The binder covered a stretch of a PqqD family protein from Entotheonella that includes an exposed strand edge, the face of a small sheet, and a largely hydrophobic hollow between helices. Nothing here was measured at the bench: both the structures and the effects on binding came from computational prediction.

Target sequence: MATSETIDLETVVRRSEQILWSSAGEDLVALHLEKGVYYGLDAMGAQVWEILDGEMTVKELCGRLLQHYDVEAAICETDTLAFIEPCVRMGLIDVVDPQDS

Starting minibinder, 63 residues: MEKIEVSLVEVVSENGYFHLYRFEVPPEYLSEERYEEIIKLIKEELKKYKKKRKSLKYYWKKR

The binder's second strand paired with the target's backbone at Tyr38 and Gly40. Its helix lay across the target's sheet, while its Phe18 and C-terminal tail met the target's helices. Each mutant was built on, and compared with, the best design so far. All substitutions refer to the binder.

## Mutant 1

R22W + K50S + K61Q was predicted to weaken binding and was discarded. Originally, the binder's Arg22 rested on target Val37 and Tyr39, Lys50 formed a salt bridge with target Asp27, and Lys61 paired its backbone with target Asp70. The mutant could not be placed reliably on the target, so its contacts offered no explanation.

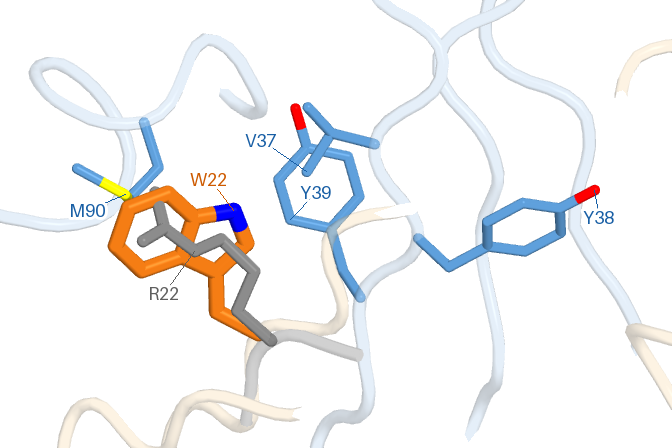
R22W near target Val37, Tyr38, Tyr39 and Met90, with the old side chain gray, the new one orange and target residues blue. The close-ups each come from a single predicted structure, whose polar contacts are dashed; only those that persist from model to model count as bonds in the text.

## Mutant 2

Y35F strengthened predicted binding and became the best design so far. Tyr35, in the binder's helix, had packed against target Leu20, Leu31 and Tyr38. Phenylalanine kept these partners and added target Trp21. Burying a hydroxyl without a hydrogen-bond partner is costly, so a plain ring probably suited this greasy patch better.

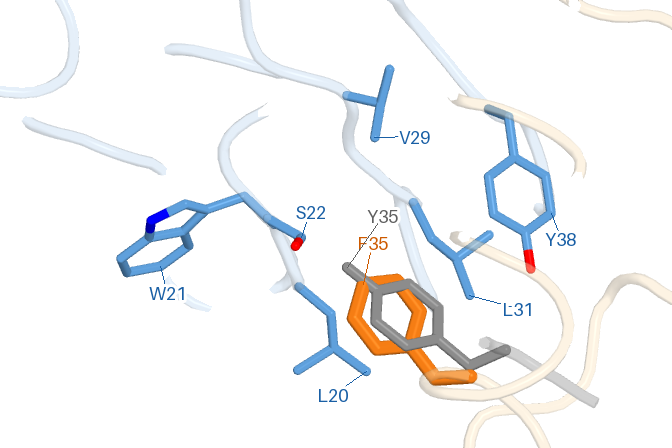
Y35F beside target Leu20, Trp21, Leu31 and Tyr38.

## Mutant 3

With V9Y + K50Q + R63Y, modelled binding weakened, and the mutant was dropped. Binder position 9 lost its contact with target Met90. Gln50 offered target Asp27 only a hydrogen bond, where lysine had formed salt bridges to Asp27 and Asp42. At the tail's end, Tyr63 gave up arginine's hydrogen bonds to the backbone of target Leu66 and Tyr69. Any of these losses could have mattered.

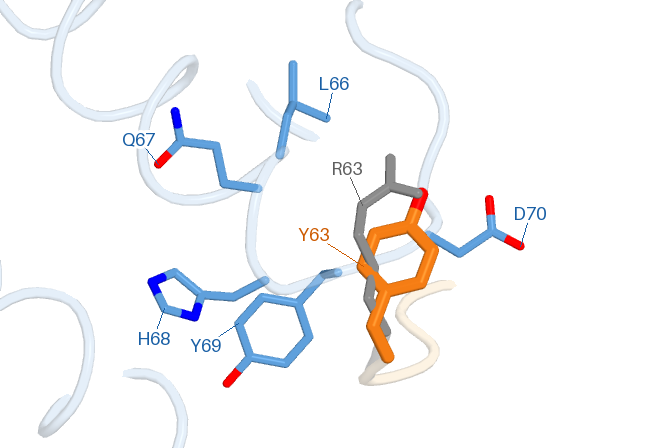
R63Y beside target residues Leu66 through Asp70.

## Mutant 4

L20I + L46M was expected to weaken binding and was set aside. In the binder's second strand, Ile20 kept leucine's contacts with target Leu41, Phe83 and Met90 but traded Pro86 for Tyr39. In the helix, Met46 reached target Asp27, Gly40 and Leu41, whereas leucine had only grazed Asp27 and Val29. The two effects could not be separated here.

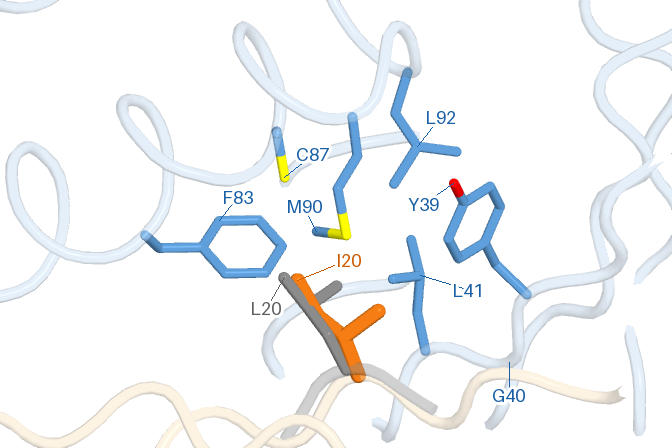
L20I among target Tyr39, Leu41, Phe83, Met90 and Leu92.

## Mutant 5

Predicted binding fell with N15V + L46M, so neither substitution was kept. The binder's loop residue 15 moved from target Ile75 to Asp79 and Ala82, and Met46 made the same contacts as before. Binder Ser13 lost its hydrogen bond to target Asp79, which may have left that carboxylate less well satisfied beside a nonpolar valine.

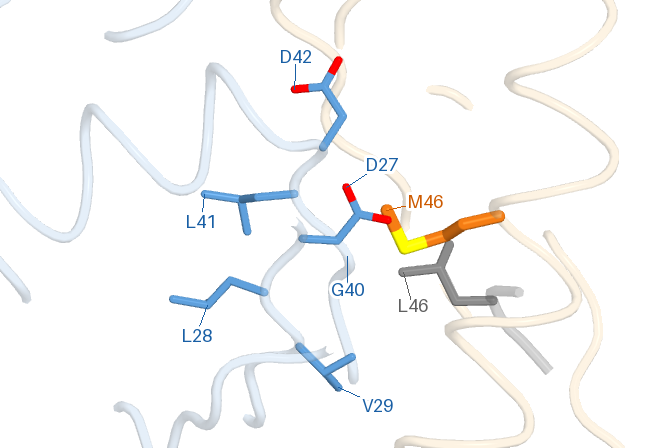
L46M near target Asp27, Val29, Gly40 and Leu41.

## Mutant 6

N15V + Y59A also weakened binding in the model and went no further. Binder Val15 again lay against target Asp79 and Ala82. In the tail, Tyr59 had hydrogen-bonded to target Asp42 and packed against Met44, whereas alanine touched only Ile75. Losing the ring and its hydroxyl was a plausible cost, although the valine may have contributed.

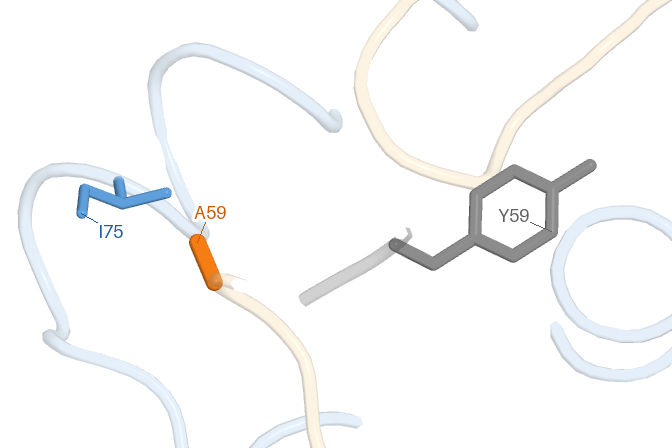
Y59A near target Ile75, with the old binder overlaid on the new pose.

## Mutant 7

The combination F18E + L30W + F35N was predicted to weaken binding and was rejected. Binder Phe18 had rested on target Met44, Asp79 and Phe83, but glutamate merely brushed Asp42. Trp30 and Asn35 each hydrogen-bonded to target Tyr38, while position 30 left Gly36 and position 35 abandoned its hydrophobic patch. The new polar bonds apparently could not repay the lost packing.

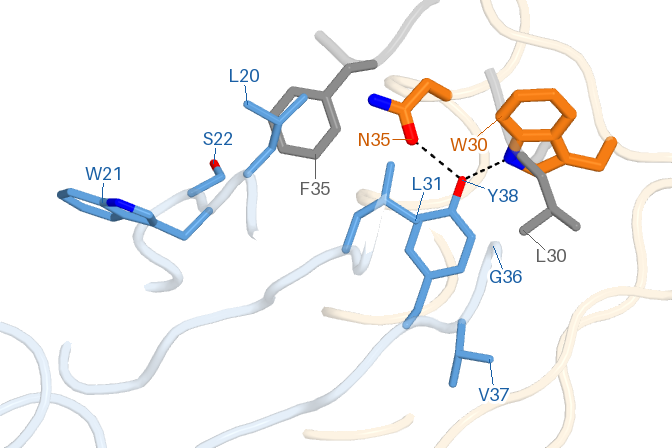
F35N and L30W near target Leu20, Trp21, Leu31, Gly36 and Tyr38.

## Mutant 8

On its own, L46M weakened computed binding and was not retained. Methionine again reached target Asp27, Gly40 and Leu41, while binder Ile39 lost contact with target Ser22 and Tyr38. The longer, more flexible side chain may have cost more to hold in place than its contacts returned. This result suggested that it had also burdened mutants 4 and 5.

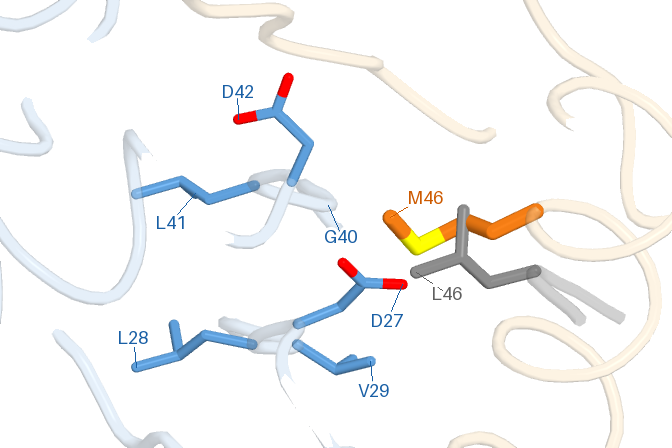
L46M beside target Asp27, Val29, Gly40 and Leu41.

## Mutant 9

Y17D + I39V + R63Q was predicted to strengthen binding, making it the best design so far. Binder Tyr17 had lacked a steady partner; aspartate touched target Met44 but sat near the like-charged Asp79. In the helix, the smaller Val39 kept target Ser22 and Val29 and released Tyr38. Gln63 preserved arginine's hydrogen bonds to the target backbone, suggesting that a neutral donor sufficed. These contacts did not clearly explain the gain.

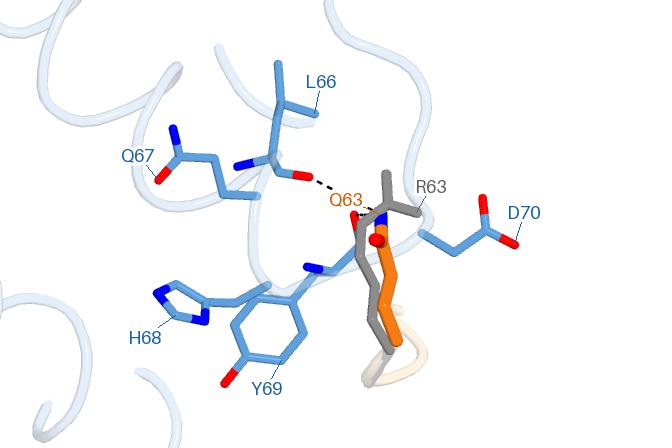
R63Q beside target residues Leu66 through Asp70.

## Mutant 10

R22P sharply weakened predicted binding and was discarded. Binder Arg22 had packed against target Val37 and Tyr39, and proline kept only Tyr39. Proline lacks a backbone NH and fits poorly within a strand. Placed between the binder's Tyr21 and Phe23, which both paired with the target backbone, it probably strained the shared sheet.

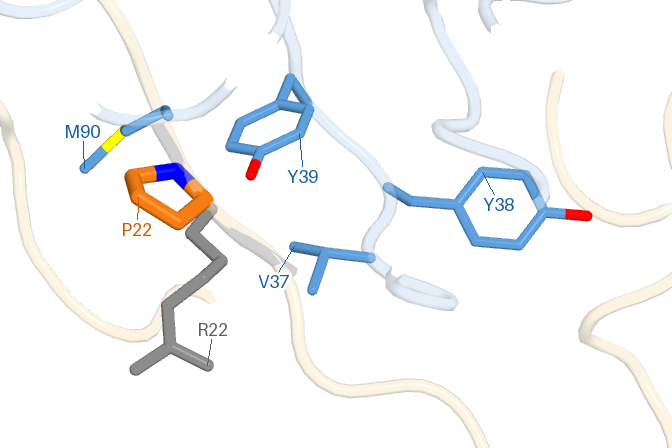
R22P near target Val37, Tyr38, Tyr39 and Met90.

## Mutant 11

Binding was modelled as weaker for L20I + Y21I + Q63A, which was dropped. Binder Ile20 exchanged target Tyr39 for Phe83 and Met90, and Ile21 kept the backbone bond to target Gly40. Ala63 still paired with target His68 but lost the hydrogen bonds to Leu66 and Tyr69 and most of its packing. That was the most visible loss, though it was not tested alone.

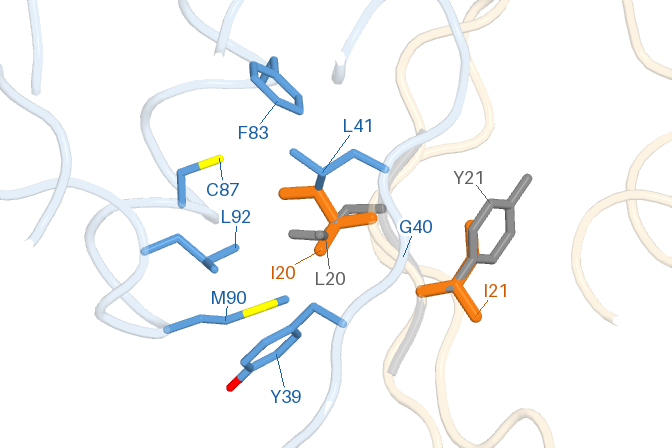
L20I and Y21I near target Tyr39, Gly40, Leu41, Phe83 and Met90.

## Mutant 12

R22P + K43F + Q63L lowered predicted affinity and was not kept. Binder Pro22 again lost target Val37. In the helix, Phe43 retained lysine's contact with target Ala24 and added Asp27. Leu63 packed much as glutamine had, but its side chain could not donate hydrogen bonds to the target backbone. The setback was smaller than with R22P alone, for reasons the contacts left unclear.

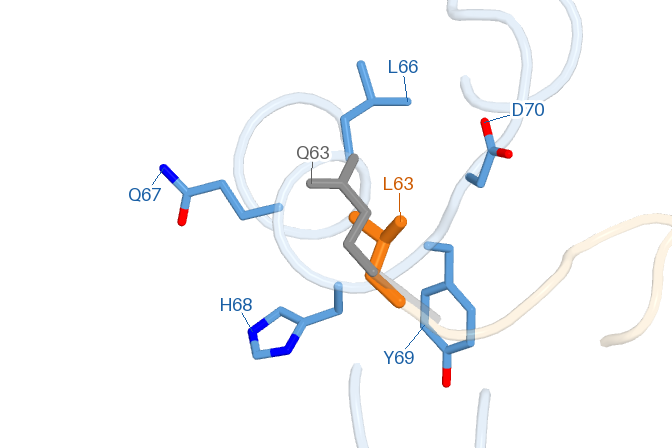
Q63L beside target residues Leu66 through Asp70.

## Mutant 13

The model predicted weaker binding for V25L + Y58R, and it was set aside. Binder Leu25 packed against target Tyr38 just as valine had. In the tail, Tyr58 had hydrogen-bonded to target Asp42 and rested on Met44, but arginine only skimmed Met44. Despite its complementary charge, it formed no salt bridge with Asp42.

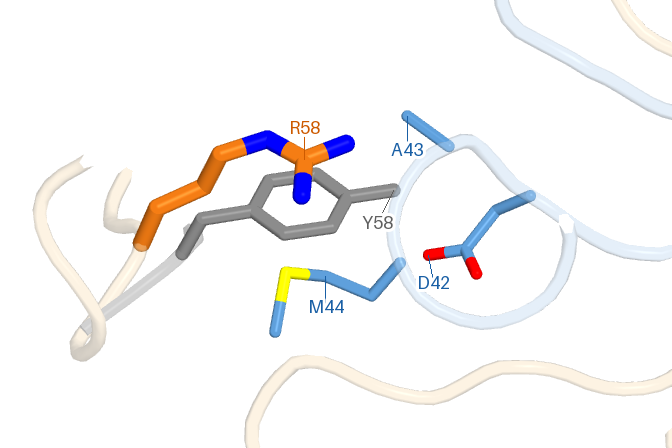
Y58R near target Asp42, Ala43 and Met44.

## Mutant 14

F18M + H19P + K62P was expected to weaken binding and was rejected. Binder Met18 kept target Met44, Asp79 and Phe83 but no longer reached Val48. Pro19 lost all of histidine's hydrogen bonds to target Asp42, as its lack of any donor would suggest. Pro62 rested on target Tyr69 like the lysine before it, so positions 18 and 19 were the likelier causes.

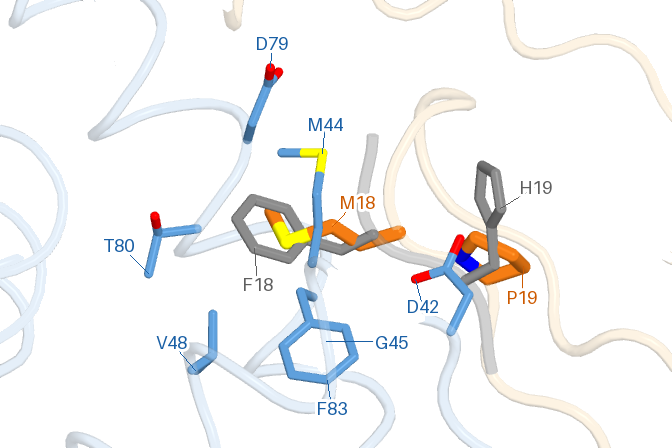
F18M and H19P near target Asp42, Met44, Val48, Asp79 and Phe83.

## Mutant 15

Predicted binding strengthened with W60F + K62P, which became the best design so far. Binder Phe60 lost tryptophan's hydrogen bond to target Asp79 but kept its packing against Met44, Leu65, Tyr69, Val71, Cys76 and Asp79. Pro62 stayed on target Tyr69, and binder Tyr59 gained contact with target Ile75. The smaller ring may have fitted better, or proline may have stiffened the tail in its bound shape.

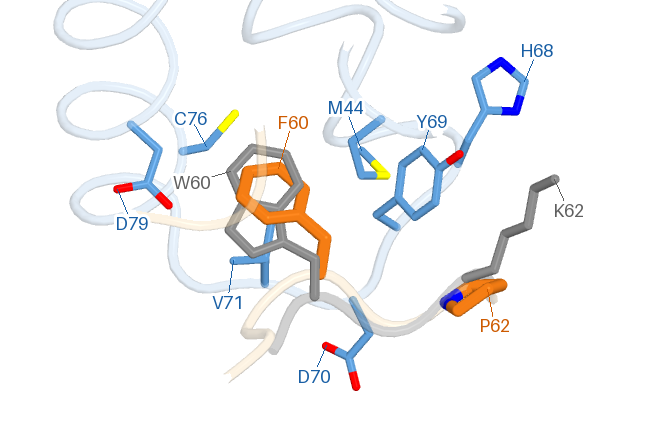
W60F and K62P near target Met44, Tyr69, Val71, Cys76 and Asp79.

## Mutant 16

F18Q + I42Q greatly weakened modelled binding and was discarded. Binder Phe18 had nestled among target Met44, Val48, Leu65, Asp79, Thr80 and Phe83, while glutamine scarcely reached even Asp42. In the helix, Gln42 kept target Val29 but lost isoleucine's contact with Tyr38. Both substitutions put polar groups at hydrophobic sites, and the vacated pocket at position 18 was probably the greater loss.

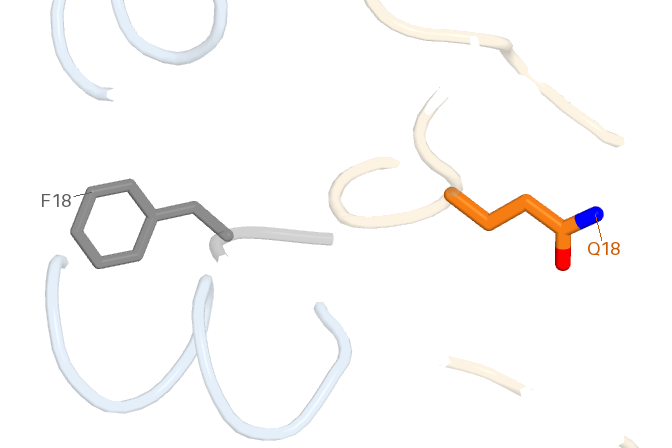
F18Q with the old binder overlaid on the new pose and no target residue near enough to draw.

## Mutant 17

In this new background, L46M was still predicted to weaken binding and was dropped. Methionine added target Gly40 to leucine's contact with Asp27, and nothing else changed at the interface. The contacts did not explain the decline, but extra touching evidently did not guarantee a better fit.

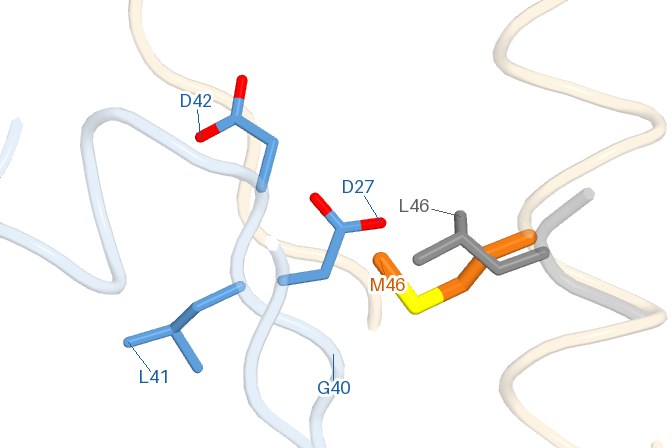
L46M near target Asp27, Gly40, Leu41 and Asp42.

## Mutant 18

N15V + K50R weakened computed binding and was not adopted. Binder Asn15 had no stable partner, whereas valine touched target Asp79 and Ala82. Arg50 preserved lysine's salt bridge to target Asp27, while binder Phe60 lost contact with target Asp79. Every mutant containing Val15 fared worse, but it was never tested alone.

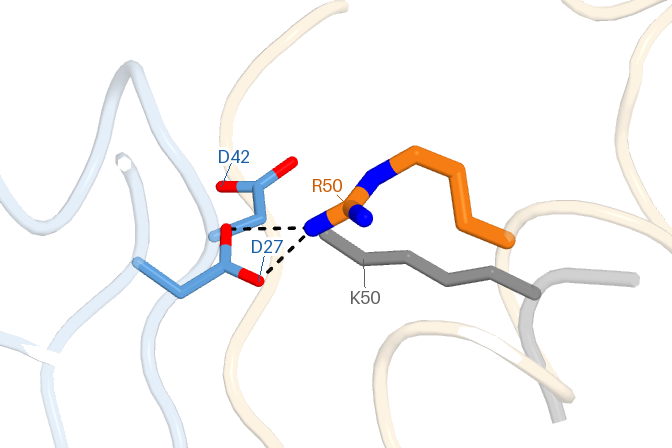
K50R near target Asp27 and Asp42.

## The final design

Mutant 15 was the best overall, carrying Y17D + Y35F + I39V + W60F + K62P + R63Q. Its interface was modelled with confidence, and its predicted binding was far stronger than that of the starting design.

Final sequence: MEKIEVSLVEVVSENGDFHLYRFEVPPEYLSEERFEEIVKLIKEELKKYKKKRKSLKYYFKPQ

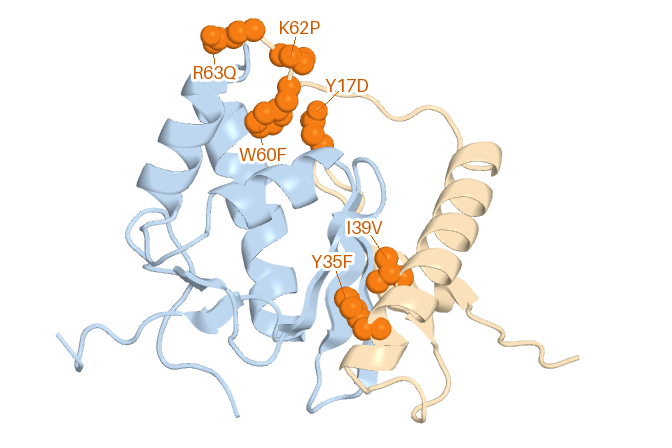
The final complex, with the target pale blue, the binder pale orange and the substituted side chains as orange spheres.

The predictions favored a binder whose residues 19, 21 and 23 paired their backbones with target Asp42, Gly40 and Tyr38, with no proline interrupting that stretch. Around this strand, they favored phenylalanines at binder positions 18 and 60 in the hollow around target Met44, and another at 35 against target Leu20, Trp21 and Leu31. Hydrophobic side chains at binder positions 20, 39 and 42 completed the packing.

At the edges, the preferred designs kept binder Lys50 opposite target Asp27, tyrosines at 58 and 59, and a hydrogen-bond donor such as glutamine at 63 for the target backbone. The predictions argued against proline at binder position 22 and methionine at 46. They also disfavored, though only in combined mutants, polar residues at 18, 35 and 42, valine at 15 and isoleucine at 20.